# Editing a minibinder against a bacterial Aha1-like protein

The target is a bacterial protein containing an Activator of Hsp90 ATPase homologue 1/2-like C-terminal domain. Its binding site spans strands, loops and short helical stretches, mixing aromatic, aliphatic and charged side chains.

Target sequence: MTRGFEAINSVNIDAPRADVWDALTNPAKVKEYLHGTEMSTDWKVGSPIYWRGEWKGKSYEDKGKILEVEPQRLISYTHWSPLGGSEDKPENYHTVTYELDGDDGKTTLTLTQDNNPTKEDAEKMAKDNWGPVLKGLKETAEKQT

Starting binder, 67 residues: MSDEEKDVLFQIAEKLVEEYRRLRESGRYSEEEAKRWLDERVEELRKRMSGKEFFVFRRFLQMNLAE

Predicted complex (target, then binder):
């Protein structure tokens, strides 16, 4: 079920889906392209997922729940950040989905994130947040080949 | 990104939030006007920062705003 407006972004990656999958799921890789963020989950449907970071005595912990995992094809989870100013309630969570598509050695990775209050908010989220994330992920995945 | 680069971005975010709070507390700006001021300053920074720098800066901005 899609709520609010969706942020959508995609990149073409010169790496096989297995390497893109590793960049998405491996905490060491995530820490690289998220600049120190520590991701923690067992990737089982229904299990929690956390992202933690700290700088100069200030910290954050984002959290969510794994919704779907189809190896090398799709990951979906919910996400909420206390930094966004909303309460920790189901209606304030986003559903984030990564879809991988491609053939030998090339992957198209598409990200969606729902529950943005306006179209303008969704566009800024896609560009300012997810743009740099996907670019960093692409670079990290391509280094392995 | 080096610790030094992160420190610079953190200082920028910290100072921007301090000014934003001063404007809100001054009684001369409505909450909407102060937020617009902040959004404009952030947009100016986005134009001068790389995507990587802006991503990290925004995270630091949010951490400071949550305080």
């Amino acid at each position: 079920m899609t709520r609010g407006f969706e942020a959508i972004n995609s990149v073409n990656i010169d790496a096989p889906r297995a390497d893109v999958w590793d960049a998405l799921t491996n905490p060491a890789k995530v820490k690289e392209y998220l600049h120190g963020t520590e991701m923690s989950t067992d990737w089982k449907v229904g299990s929690p997922i956390y992202w933690r970071g700290e700088w100069k005595g200030k910290s954050y912990e984002d959290k969510g729940k794994i919704l779907e995992v189809e190896p090398q094809r799709l990951i979906s989870y919910t996400h909420w950040s206390p930094l966004g100013g909303s309460e920790d309630k189901p209606e304030n969570y986003h559903t984030v989905t990564y879809e991988l598509d491609g053939d030998d050695g090339k992957t198209t990775l598409t990200l969606t994130q729902d529950n943005n209050p306006t179209k303008e908010d969704a566009e800024k989220m896609a560009k300012d947040n997810w743009g740099p994330v996907l670019k960093g992920l692409k670079e990290t995945a391509e280094k392995q080949t | 990104m080096s610790d030094e680069e992160k420190d610079v971005l953190f200082q920028i975010a910290e100072k921007l939030v301090e000014e934003y709070r001063r404007l809100r507390e001054s009684g001369r700006y409505s909450e909407e006007e102060a937020k617009r001021w902040l959004d404009e300053r952030v947009e100016e920074l986005r134009k001068r920062m790389s995507g990587k720098e802006f991503f990290v800066f925004r995270r630091f901005l949010q951490m400071n705003l949550a305080e």

The starting binder leaned its first and third helices against the target, touching His35, Trp55, Lys58 and Tyr60, among others. All structures and outcomes here were computed, not measured. Each candidate was made from, and compared with, the parent: the best design so far.

## F54K + M63I

With F54K + M63I, predicted affinity fell. Binder Lys54 reached target Pro132, while Ile63 kept Lys58 and touched Leu83 but lost methionine's contacts with Ser59 and Tyr60. That lost strand packing may have mattered. The starting design remained the parent.

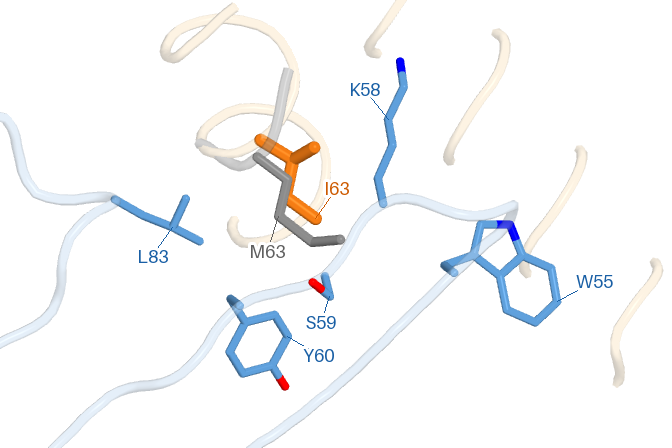
M63I near target Lys58, Ser59, Tyr60 and Leu83, with the old side chain gray, the new one orange and target residues blue. Only one of the repeated predictions is pictured each time, with dashes for its possible hydrogen bonds; the text counts only contacts that most of the models share.

## F55I + R59N

F55I + R59N improved the modelled interface and became the parent. Binder Ile55 kept phenylalanine's contacts with target Leu34, His35 and Val133 and added Pro132. Asn59 traded arginine's salt bridge with target Asp62 for hydrogen bonds to Tyr60 and the Leu34 backbone. Smaller side chains may have let the helix sit more snugly.

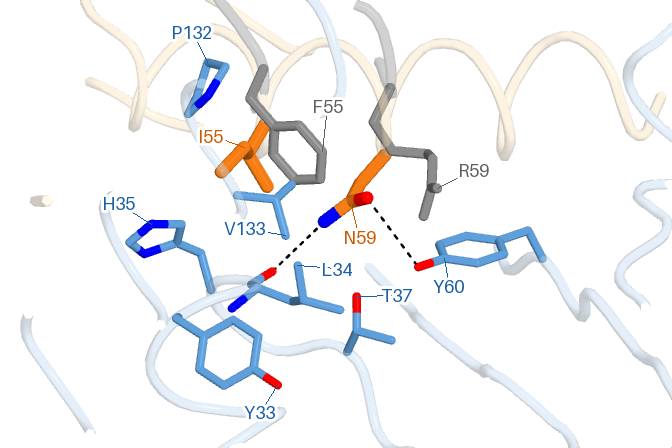
F55I and R59N among target Leu34, His35, Tyr60, Pro132 and Val133.

## E43R + I55M

Computed binding went down sharply with E43R + I55M. Binder Arg43 swapped one like-charge neighbour, target Asp128, for another, Lys124, and binder Arg46 lost its salt bridge to Asp128. Met55 touched the same residues as isoleucine, so the electrostatic change offered the more visible explanation.

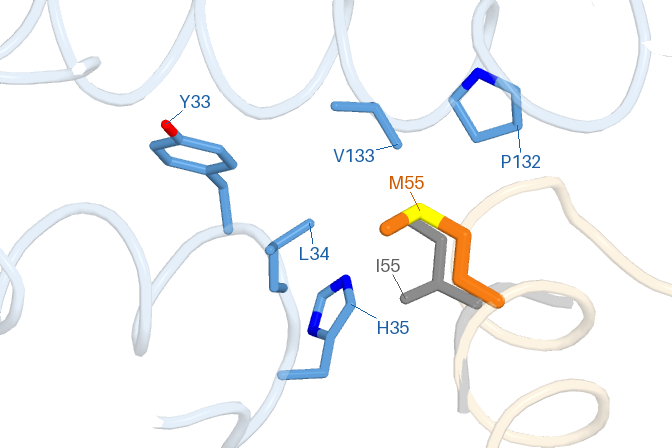
I55M beside target Leu34, His35, Pro132 and Val133.

## F60L + A66D

F60L + A66D was expected to be a much weaker binder. The pose changed, putting binder Leu60 against target Leu83 rather than Trp55, and Asp66 found no steady partner. Aromatic packing on Trp55 may have helped hold the original orientation.

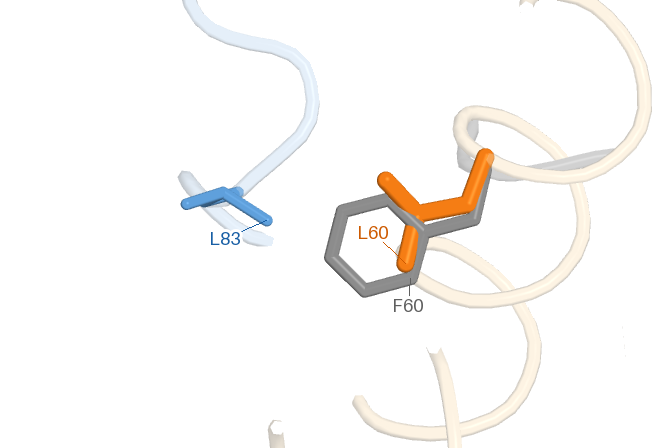
F60L near target Leu83, with the old binder laid onto the new pose.

## Q62D + L65R

Predicted affinity fell for Q62D + L65R. The binder's glutamine had hydrogen-bonded to target Asp62; its replacement brought a negative charge there instead, though it kept the bond to Ser81. Binder Arg65 still lay against target Leu83, arguably a poorer match for that hydrophobic side chain.

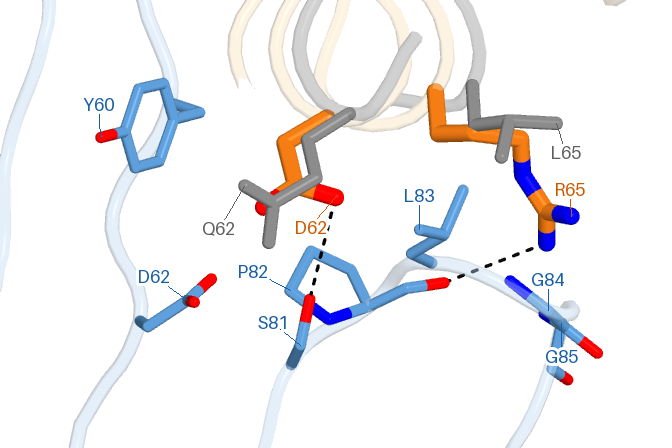
Q62D and L65R near target Tyr60, Asp62, Ser81 and Leu83.

## V56E + N59Q

The modelled interface deteriorated badly with V56E + N59Q. Binder Glu56 put a charge where valine had rested on target His35. The longer Gln59 kept the Leu34 backbone bond but hydrogen-bonded to target Thr37 instead of Tyr60. Either change could have disturbed a close fit.

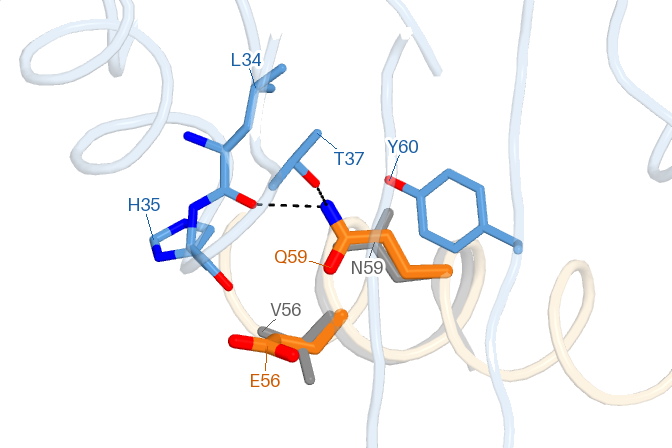
V56E and N59Q near target Leu34, His35, Thr37 and Tyr60.

## F10L + V56Q

F10L + V56Q brought a large drop in computed binding. Binder Gln56 left target His35 for the backbone of Pro82 and Gly85, suggesting a shifted binder. Leu10 still touched target Trp55 and Lys58, but the binder's Asp7 lost its hydrogen bond to Trp55, and its Arg46 the bridge to Asp128.

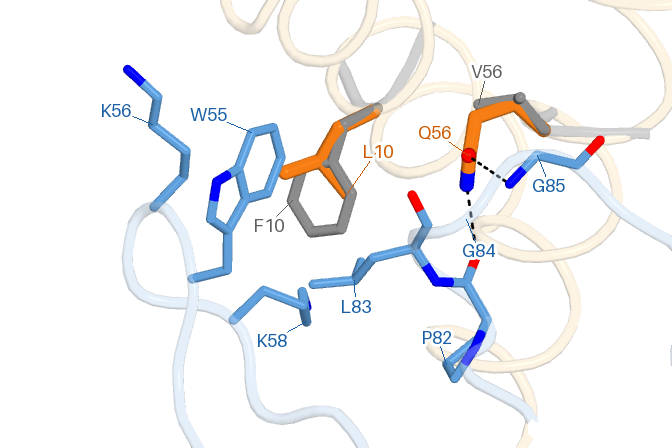
F10L and V56Q with target Trp55, Lys58, Pro82 and Gly85, the old binder laid onto the new pose.

## I55Q + M63E

After I55Q + M63E, predicted affinity fell steeply, and the binder could not be placed reliably. In the parent, Ile55 had covered the target's Leu34 patch and Met63 its strands from Gly53 to Tyr60. Making both polar probably removed important hydrophobic anchors.

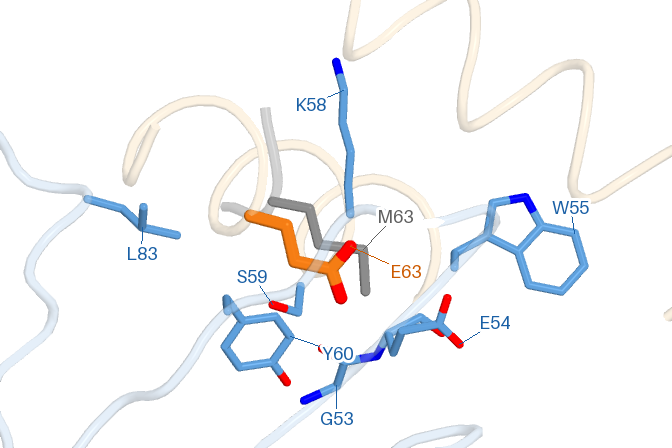
M63E near target Trp55, Lys58 and Tyr60, with the variant laid onto the parent's pose.

## N59R + F60Y

N59R + F60Y was expected to be a weaker binder. Binder Tyr60 stayed on target Trp55. Arg59 regained its salt bridge to target Asp62 but gave up asparagine's hydrogen bonds, and binder Gln62 lost its own bond to that aspartate. The restored bridge apparently did not compensate.

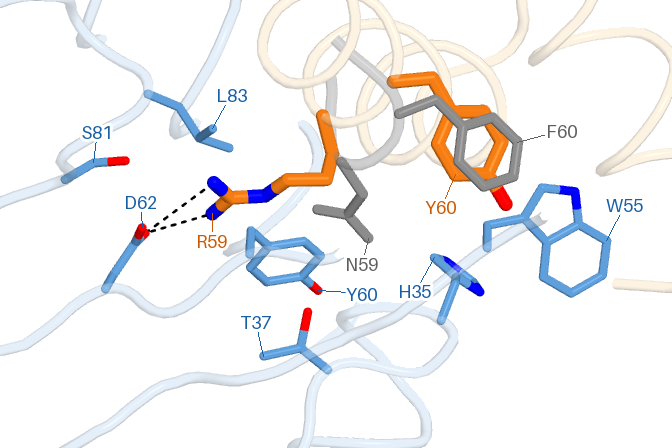
N59R and F60Y near target His35, Trp55, Tyr60 and Asp62.

## F10Y + G51A

F10Y + G51A left computed binding about level, so the parent stayed. Binder Tyr10 kept phenylalanine's contacts with target Trp55 and Lys58, and Ala51 settled against Pro132. A new salt bridge to target Lys124 may have offset polar contacts lost at Trp55 and Lys58.

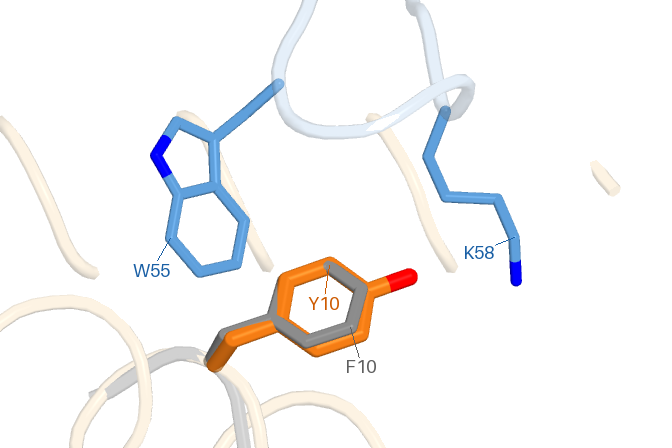
F10Y beside target Trp55 and Lys58.

## K52N + L65Y

Predicted affinity barely moved with K52N + L65Y, and neither edit was kept. Binder Asn52 added a hydrogen bond to target His35, and Tyr65 extended leucine's Leu83 contact to Gly84. Binder Asn59, however, lost its bond to target Tyr60, perhaps cancelling those gains.

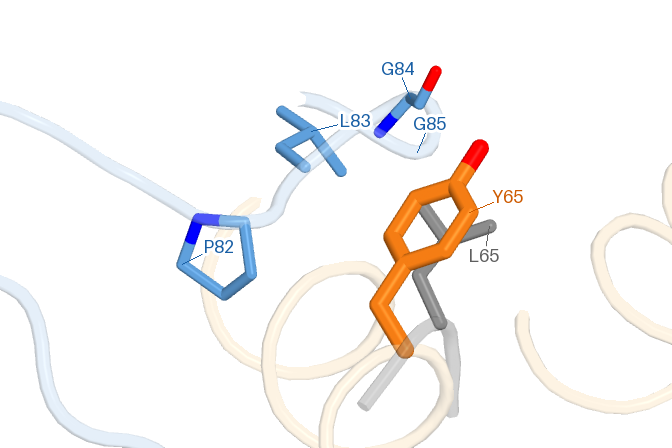
L65Y beside target Pro82, Leu83, Gly84 and Gly85.

## K35F + E67Q

Computed binding went up with K35F + E67Q, which became the parent. Binder Phe35 rested on target Gly84, which lysine had only grazed; glycine leaves backbone exposed for a flat ring to cover. Gln67 met target Lys58, where glutamate had lacked steady contact, and binder Asp39 gained a salt bridge to Lys124. Either edit could have contributed.

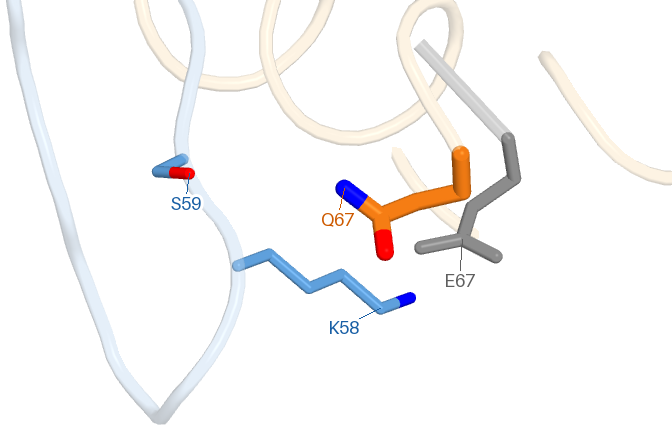
E67Q beside target Lys58 and Ser59.

## R46Y + M63H

R46Y + M63H made the modelled interface deteriorate severely, leaving no trustworthy pose. Tyrosine could not reproduce binder Arg46's salt bridge with target Asp128, and a rigid, polar histidine presumably suited the target's strands less well than methionine had.

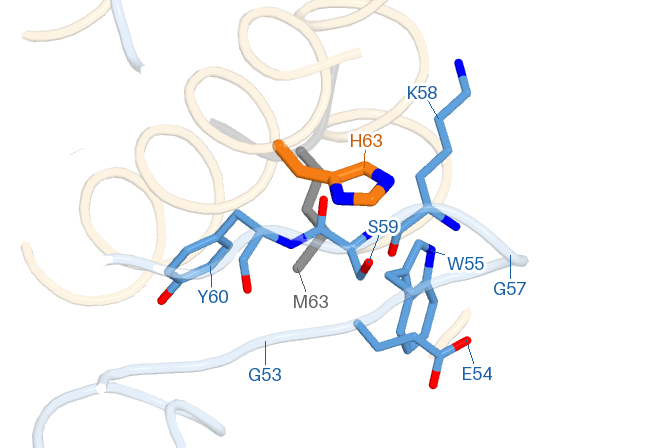
M63H near target Trp55, Lys58 and Tyr60, with the variant laid onto the parent's pose.

## E14I + Q62L

For E14I + Q62L, predicted affinity fell. Binder Ile14 only brushed target Lys58, with which glutamate had formed a salt bridge. Leu62 retained glutamine's packing on target Tyr60 and Leu83 but could not hydrogen-bond to Asp62. Losing these polar partners was the likely cost.

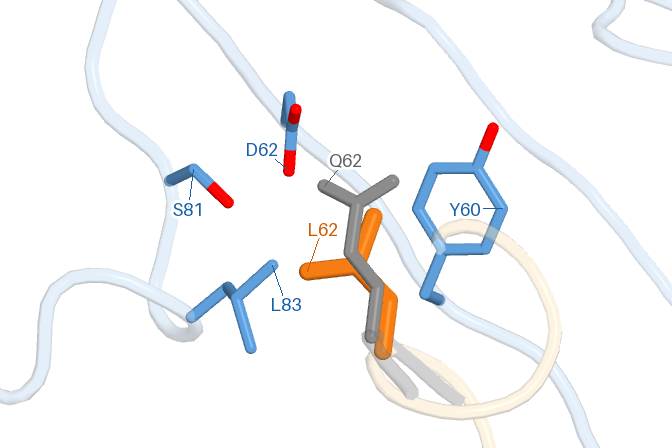
Q62L among target Tyr60, Asp62, Ser81 and Leu83.

## D7L + R58P

D7L + R58P was expected to be a far weaker binder, and its placement was uncertain. The edits removed binder Asp7's links to target Trp55 and Lys56, and Arg58's hydrogen bond to Asn129. Proline, lacking a backbone NH, probably also distorted the binder's third helix.

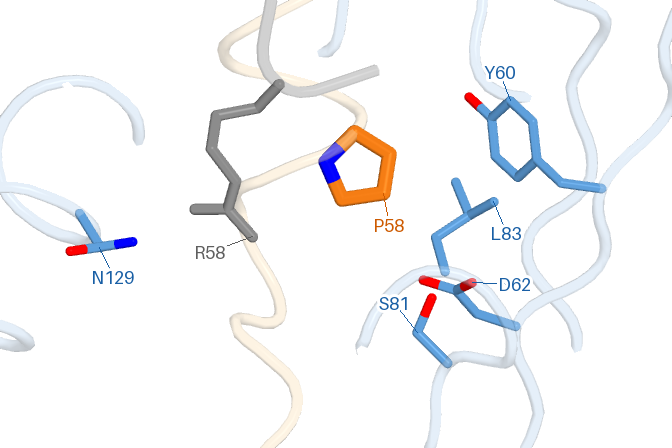
R58P near target Tyr60, Leu83 and Asn129.

## I55F + N59R

Restoring the starting residues with I55F + N59R sent computed binding sharply down. Binder Phe55 lost target Pro132, Arg59 traded the Leu34 backbone bond for the Asp62 bridge, and Arg58 let go of target Asn129. This supported Ile55 and Asn59 as a pair without separating their contributions.

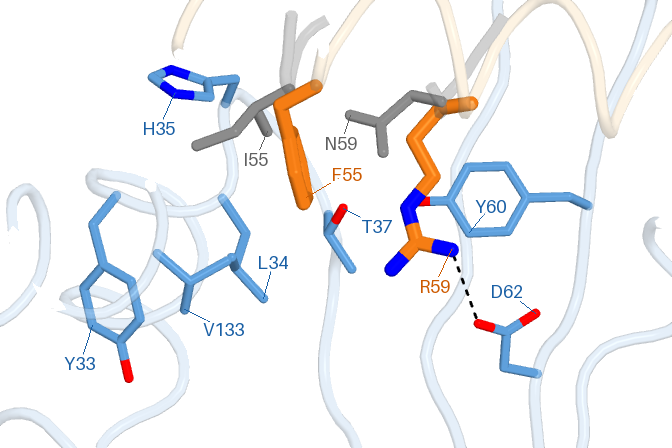
I55F and N59R among target Leu34, His35, Tyr60, Asp62 and Val133.

## K52Q + Q62E

The modelled interface was essentially no better or worse with K52Q + Q62E, and the parent stayed. Binder Gln52 remained on target His35. Glu62 placed a like charge near target Asp62 but gained Pro82 packing and a Ser81 hydrogen bond, which may have balanced the repulsion.

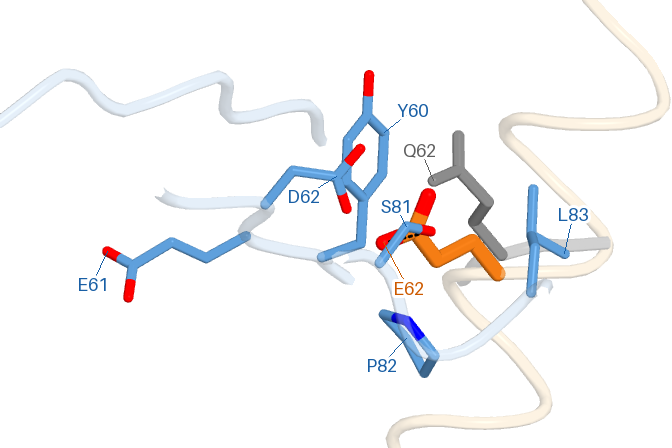
Q62E near target Tyr60, Asp62, Ser81, Pro82 and Leu83.

## Q62K + M63I

Predicted affinity rose with Q62K + M63I, and both edits were kept. Binder Lys62 turned glutamine's hydrogen bond with target Asp62 into a salt bridge while still packing on Tyr60 and Leu83. Ile63 retained all of methionine's contacts except Gly53. M63I had also appeared in the first, unsuccessful candidate, so its value may depend on its surroundings.

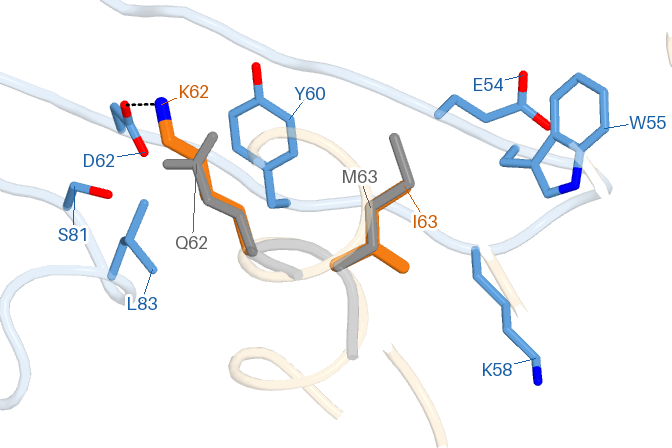
Q62K and M63I among target Trp55, Lys58, Tyr60, Asp62 and Leu83.

## The final design

That last candidate was the best overall, carrying K35F + F55I + R59N + Q62K + M63I + E67Q. It was expected to be a much stronger binder than the start, and its interface was predicted with confidence.

Final sequence: MSDEEKDVLFQIAEKLVEEYRRLRESGRYSEEEAFRWLDERVEELRKRMSGKEFIVFRNFLKINLAQ

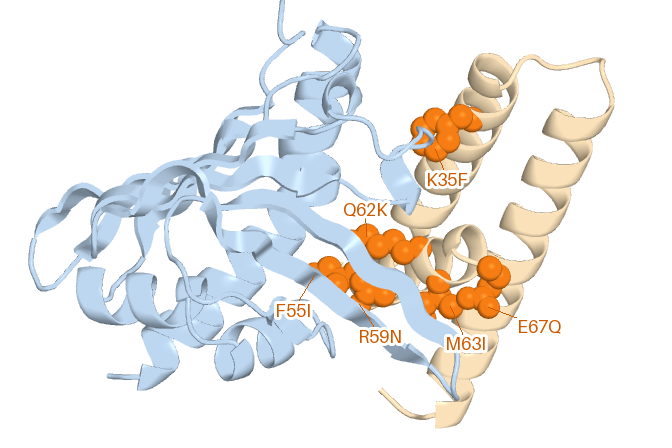
The whole final complex, with the target pale blue, the binder pale orange and side chains that differ from the start as orange spheres.

## What this target wants

Edits came in pairs, so preferences at single positions are inferences. The binder's third helix carried most of the interface. There, the predictions favor isoleucine at 55 against target Leu34, His35, Pro132 and Val133, together with a short asparagine at 59 bonding to the Leu34 backbone and Tyr60. They also favor valine at 56 on target His35, phenylalanine at 60 on Trp55, lysine at 62 facing Asp62, and isoleucine or methionine at 63 across the strands.

Around that core, the predictions favor aromatic binder residues at 10, on target Trp55, and at 35, over Gly84. They also support keeping binder Asp7, Arg46 and Arg58 for their polar links to target Trp55 and Lys56, Asp128, and Asn129, respectively.

The choices to avoid, going by these predictions, are polar side chains at binder positions 55, 56 and 63, longer ones at 59, and proline within the third helix. Contacts alone were a poor guide: the salt bridge from position 59 to target Asp62 looked attractive, yet the modelled designs did better without it.